Engineer: The target is a cysteine hydrolase from the Terrabacteria group: MKESVQNLKELKELLVVVDMVNGFVKKGSLADPYIEHIVPEQIRLIEEFLKAKQGVLFIKDAHTKDSKEFDSFPPHCIKGTEEAELVDELKPYEQVAMSIEKNSTSAIFATGFMELIRRMENLKKVVTVGCEADICVPNLAIPLQNYFNEVNRDTQVIVPLNAIETFDGPGHDRKEYFEIGTKMMAGSGVQLVKKYTIEKESGKHE

The starting design is a 72-residue minibinder: QRLREDDDEEAIEEAEDLVAYYAQLYAADADDDDFPSWITFNPDVDPEFLARFAEFLRRDRDDDDDDDDRRG

Co-folded model of the target and the binder:
């Protein structure tokens, strides 16, 4: 029989949903509502991962009022405000998922994130989705793949292109910066796919 | 007809079982260490969420109409 009924070591796949908070998507100085178009695919992925009993983790930008990041970005996603909450379409899934807050553009340094990754000893795939495709997504995906390489873990970071997006604004063309972010990730060993489907025991390609 | 009420009850039970699974999954590591306070789970999930999740499970499992996509 099983030594332990349920624990993080049993997870083979983790879906990480980066920064799908109101301050980037719905409302605020940095919000771009166009990003909403990736939410349906993220829901499909979340529900597939939950049905497969695999992990789901939300990363939420949630800054202190005196965040050092505001030297480089307008104040946004201040902890405890509506901007720092998940978009309404995703918020219900927090009840069956893990959530980690970050005070920077990289979740690698968020308190507890790497400890969580180290506890998931049997991960084979980390699927990373969310926004911004040229900032917080690659700032997680690239160093995370490098961590797995550094310690020789057989784990692949995967980014499905239909579940990431970035914003459009002055000096920041969405299409151009989407290409910059995805080229940086591909060049760093992150696997890009057009769409991700979690592997099922039946109906699997052999 | 296999009644929708039987399928609804089974789907709701499956959704409840999955919620319990995740609550136990996250709680198991808390036994060893200070479980990170930023990790959220709620064993008393919102009834509206539970119903929506159950509907997803029912449609995904009980879809006899997968063959309807065979057009032309």

How does it sit?

Analyst: Its first helix lies across target residues Q6 to L11, L50 to Q54, and V96 to M98. A loop follows the target's E94 to I100, and the second helix meets target E47, L50, K51, P92 and Y93. Every structure and binding outcome here is computed, with nothing measured.

Engineer: Call the best design so far the template. Binder L18 rests against target K53. Is L18D worth synthesizing for tighter binding?

Analyst: No, it is predicted to bind worse, with no reliable placement. Leucine probably covers the lysine's hydrocarbon stem, which a short, charged aspartate does poorly.

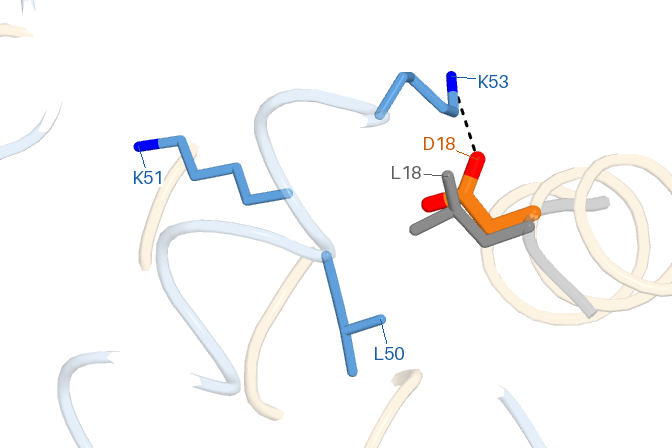
Binder L18D near target L50, K51 and K53, with the old side chain gray, the new one orange and target residues blue. Here and below, any dashes link polar atoms that lie close in one sampled model; the text goes by what most predictions agree on, which may be fewer bonds.

Engineer: Y22 contacts target L50, K53 and Q54 and hydrogen-bonds to the target backbone at F49, L50 and Q54. Is Y22F an improvement?

Analyst: Yes, a predicted improvement, and the new template. Phenylalanine keeps the packing without those bonds, while binder T40 gains a backbone bond with target S99. The ring apparently matters more than its hydroxyl.

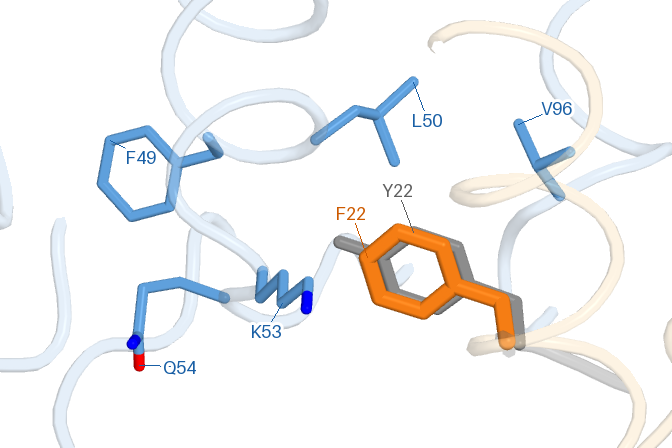
Y22F beside target L50, K53 and Q54.

Engineer: Take L25K, D44E, D46Y and R70A. L25 touches target Q6, N7, E10 and L11; D44 grazes target Q95, D46 hydrogen-bonds to it, and R70 has no regular partner. Do these reduce affinity?

Analyst: Yes, predicted affinity falls, and the pose becomes uncertain. Putting charge into L25's partly hydrophobic patch may hurt, but no replacement is isolated.

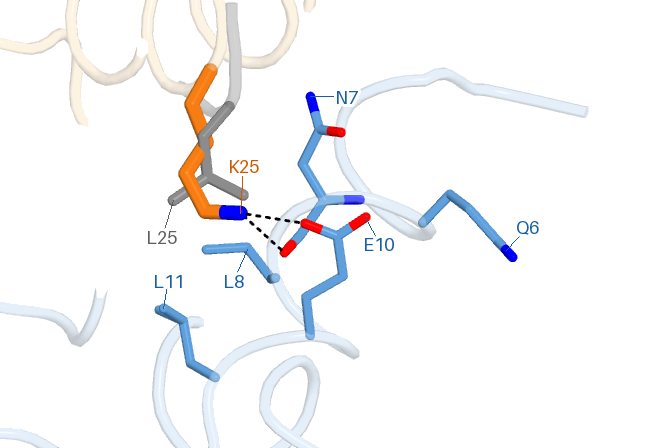
L25K among target Q6, N7, L8, E10 and L11.

Engineer: F22 sits against target L50, K53 and Q54, and I39 against target M98, I100 and L116. N42 skims target E94 to V96, and D46 bonds to target Q95. My colleague thinks F22Q, I39A, N42T and D46H together bind more poorly. True?

Analyst: The prediction agrees, yielding no dependable arrangement. Losing hydrophobic bulk at 22 and 39 is a plausible cause.

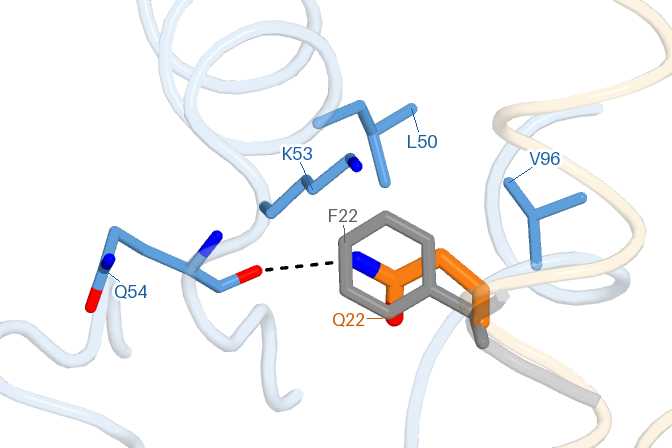
F22Q near target L50, K53, Q54 and V96.

Engineer: Y21 touches target Q6 and K53; W38, target I100, T111 and G112; R52, target P92; and F56, target E47. Is a candidate with Y21F, W38Q, R52M and F56Y worth making?

Analyst: Likely yes: it is predicted to bind better and becomes the template. F21 and Y56 keep their partners, M52 shifts to target Y93, and Q38 retains only target T111. These contacts don't explain the gain.

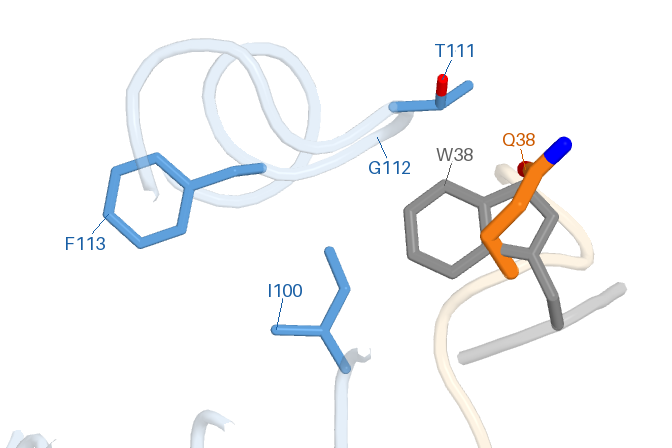
W38Q near target I100, T111 and G112.

Engineer: F41 just brushes target A97. Does F41M improve on the template?

Analyst: No, it is computed to be on par and isn't kept. The flexible methionine reaches target M98, apparently with little net benefit.

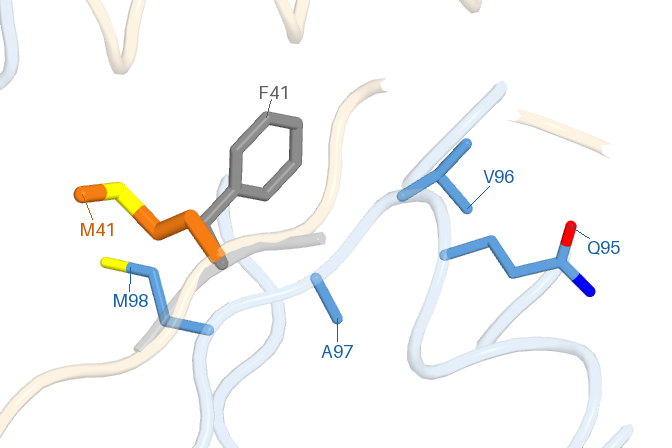
F41M beside target A97 and M98.

Engineer: D44 only grazes target Q95. Does D44L reduce affinity?

Analyst: No, predicted affinity holds, and the template stays. Leucine is equally peripheral, so this side chain probably contributes little.

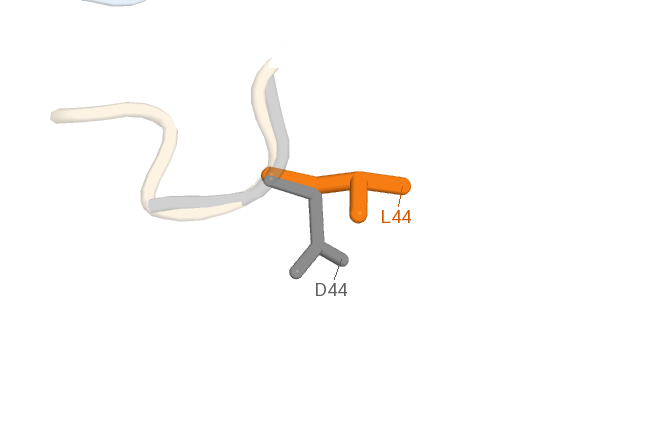
Binder D44L, with no target residue close enough to draw.

Engineer: L18 now meets target K51 and K53, A28 skims target Q6 and N7, and Y56 touches target E47. My colleague expects L18I, A28E and Y56H to weaken binding. Do you?

Analyst: No, modelled binding is stronger, so all are carried forward. I18 lies against target L50 and K51, E28 brushes target V5, and H56 adds a hydrogen bond to target E47. That bond or isoleucine's hydrophobic fit could contribute.

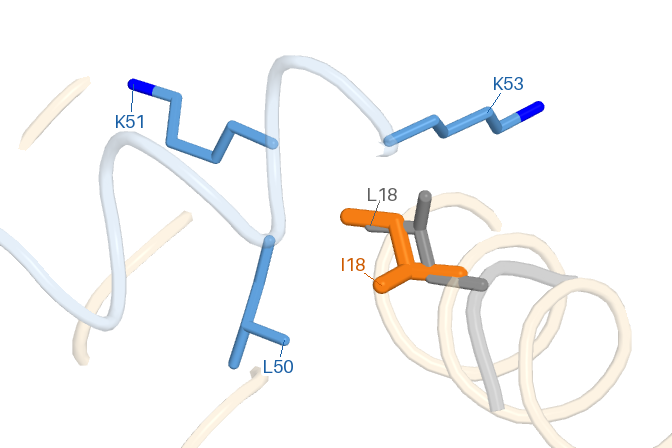
L18I near target L50, K51 and K53.

Engineer: F41 brushes target A97, P43 has no lasting partner, and D46 bonds to target Q95. Is combining F41M, P43V and D46T worth synthesizing?

Analyst: Likely so: predicted binding improves, making this the template. M41 reaches target M98, V43 grazes target Q95, and T46 preserves the Q95 bonds. F41M alone is neutral on an earlier template, so the gain probably involves the other replacements or their combination.

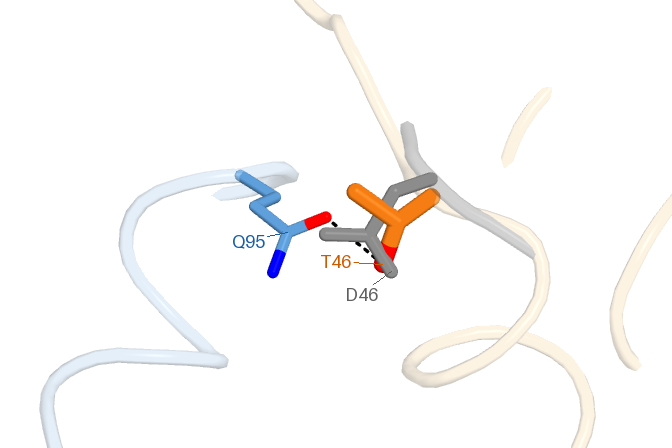
D46T beside target Q95.

Engineer: Y26 touches target L8 and M98 and bonds to the backbone of target V96. P36 meets target G112 and E115, and T46 bonds to target Q95. Are Y26A, P36S and T46D an improvement?

Analyst: No, they are a large predicted step backward. D46 keeps the bonds, but A26 and S36 lose steady contact, and binder D60 loses its salt bridge with target K51. Lost packing or a looser loop without proline may be responsible.

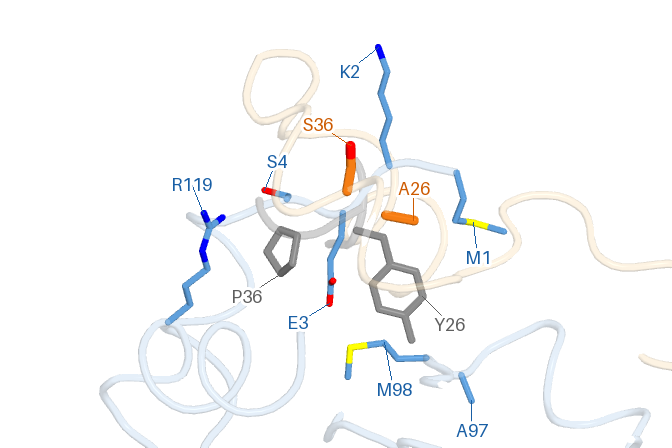
Y26A and P36S, with target residues including A97, M98 and R119.

Engineer: T40 pairs backbones with target S99, V45 touches target Q95, and H56 bonds to target E47. Do T40H, V45P and H56Y reduce affinity?

Analyst: No, computed affinity is about the same, and the template stands. H40 keeps the pairing, P45 hardly reaches target Q95, and Y56 trades the hydrogen bond for contact with target K51. Gains and losses may cancel.

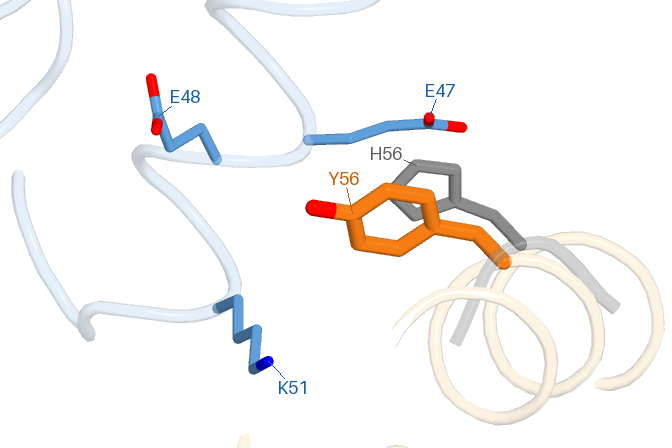
H56Y near target E47, E48 and K51.

Engineer: V19 skims target V96, and Q24 target Q6. L25 covers target Q6, N7, L8 and L11, while D29 touches target L8 and bonds to its backbone. My colleague suspects V19Y, Q24S, L25S and D29I bind more poorly. Is that so?

Analyst: Yes, far more poorly in the prediction. Y19 stays marginal, S24 loses contact, and I29 touches target L8 without the bond. S25 swaps broad packing for a hydrogen bond to target N7, probably a poor exchange, though it isn't isolated.

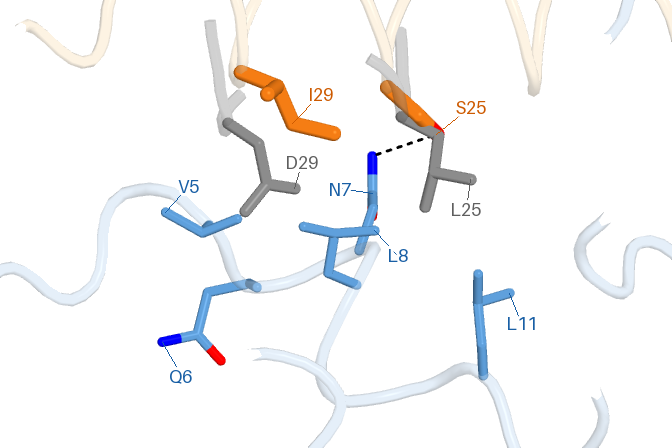
L25S and D29I near target Q6, N7, L8 and L11.

Engineer: I39 contacts target M98, I100 and L116, T40 pairs with target S99, H56 bonds to target E47, and D62 has no steady partner. Is a candidate with I39V, T40H, H56Y and D62E worth making?

Analyst: Likely yes: it is predicted to bind better and becomes the template. V39 meets target I100, G112 and L116, H40 adds packing against target S99, Y56 spans target E47 and K51, and E62 stays free. T40H and H56Y are neutral alongside V45P, so valine's fit at 39 or keeping V45 may make the difference.

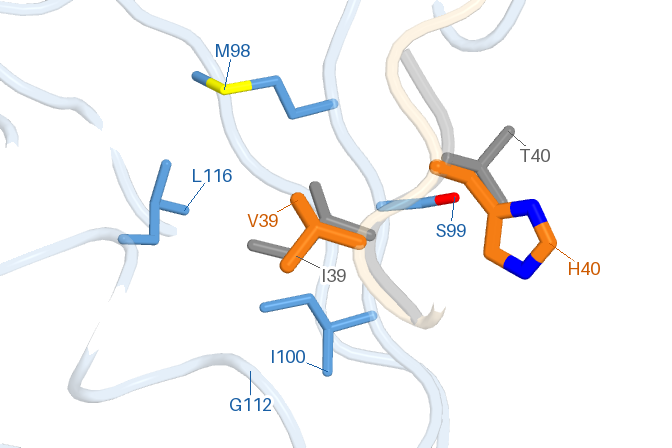
I39V and T40H near target S99, I100, G112 and L116.

Engineer: E14 grazes target K51. D29 holds target L8 and now forms a salt bridge with target R119. P36 meets target G112 and E115, and M52 target Y93. Do E14F, D29N, P36Q and M52A improve matters?

Analyst: No, predicted binding is far worse, without a trustworthy pose. Asparagine lacks the charge for that bridge, and proline is gone again, but the cause remains unresolved.

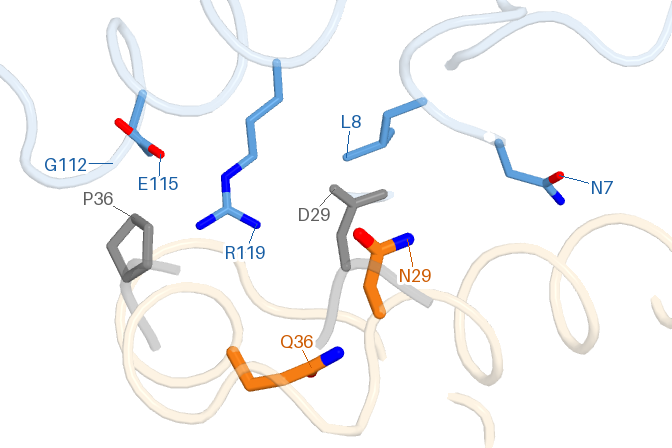
D29N and P36Q near target L8, G112, E115 and R119.

Engineer: Y26 bonds to target V96 and touches target M98, D29 holds target L8 and R119, D44 pairs backbones with target Q95, and M52 meets target Y93. Do Y26G, D29I, D44N and M52R reduce affinity?

Analyst: No, modelled affinity is comparable, and the template stays. G26 loses contact and N44 only skims target Q95, but I29 reaches target M98 and R52 hydrogen-bonds to target Y93, perhaps compensating. Thus losing Y26 or D29 need not explain the earlier large drops.

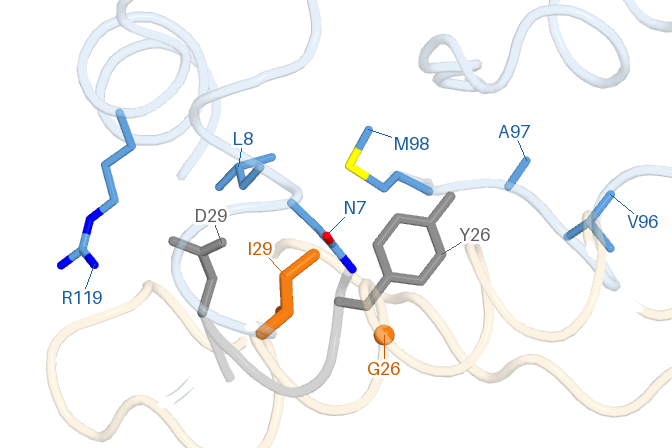
D29I and Y26G near target L8, V96, M98 and R119.

Engineer: Which design is best overall?

Analyst: The template formed by adding I39V, T40H, H56Y and D62E. It has a confidently modelled interface and far better predicted binding than the start: QRLREDDDEEAIEEAEDIVAFFAQLYAEDADDDDFPSQVHMNVDVTPEFLAMFAEYLRRDREDDDDDDDRRG

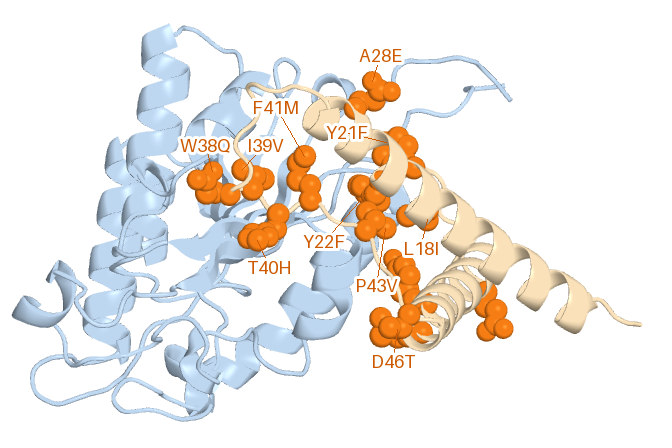
The final complex, target pale blue and binder pale orange, with side chains that differ from the start as orange spheres.

Engineer: What does this target want from a binder?

Analyst: The predictions favor hydrophobic side chains along the first helix: isoleucine or leucine at 18 near target K51, phenylalanine at 22 against target L50, K53 and Q54, and leucine at 25 across target Q6 to L11. In the loop, they favor proline at 36, a branched hydrophobic residue at 39 against target I100 and L116, backbone pairing from 40 to target S99, and a small polar residue at 46 for target Q95. The second helix supplies aromatics at 49, 53 and 56, and D60 pairs with target K51.

They argue against aspartate at 18 and, less certainly because replacements come in groups, against polar residues at 22 or 25, alanine at 39, and removing P36.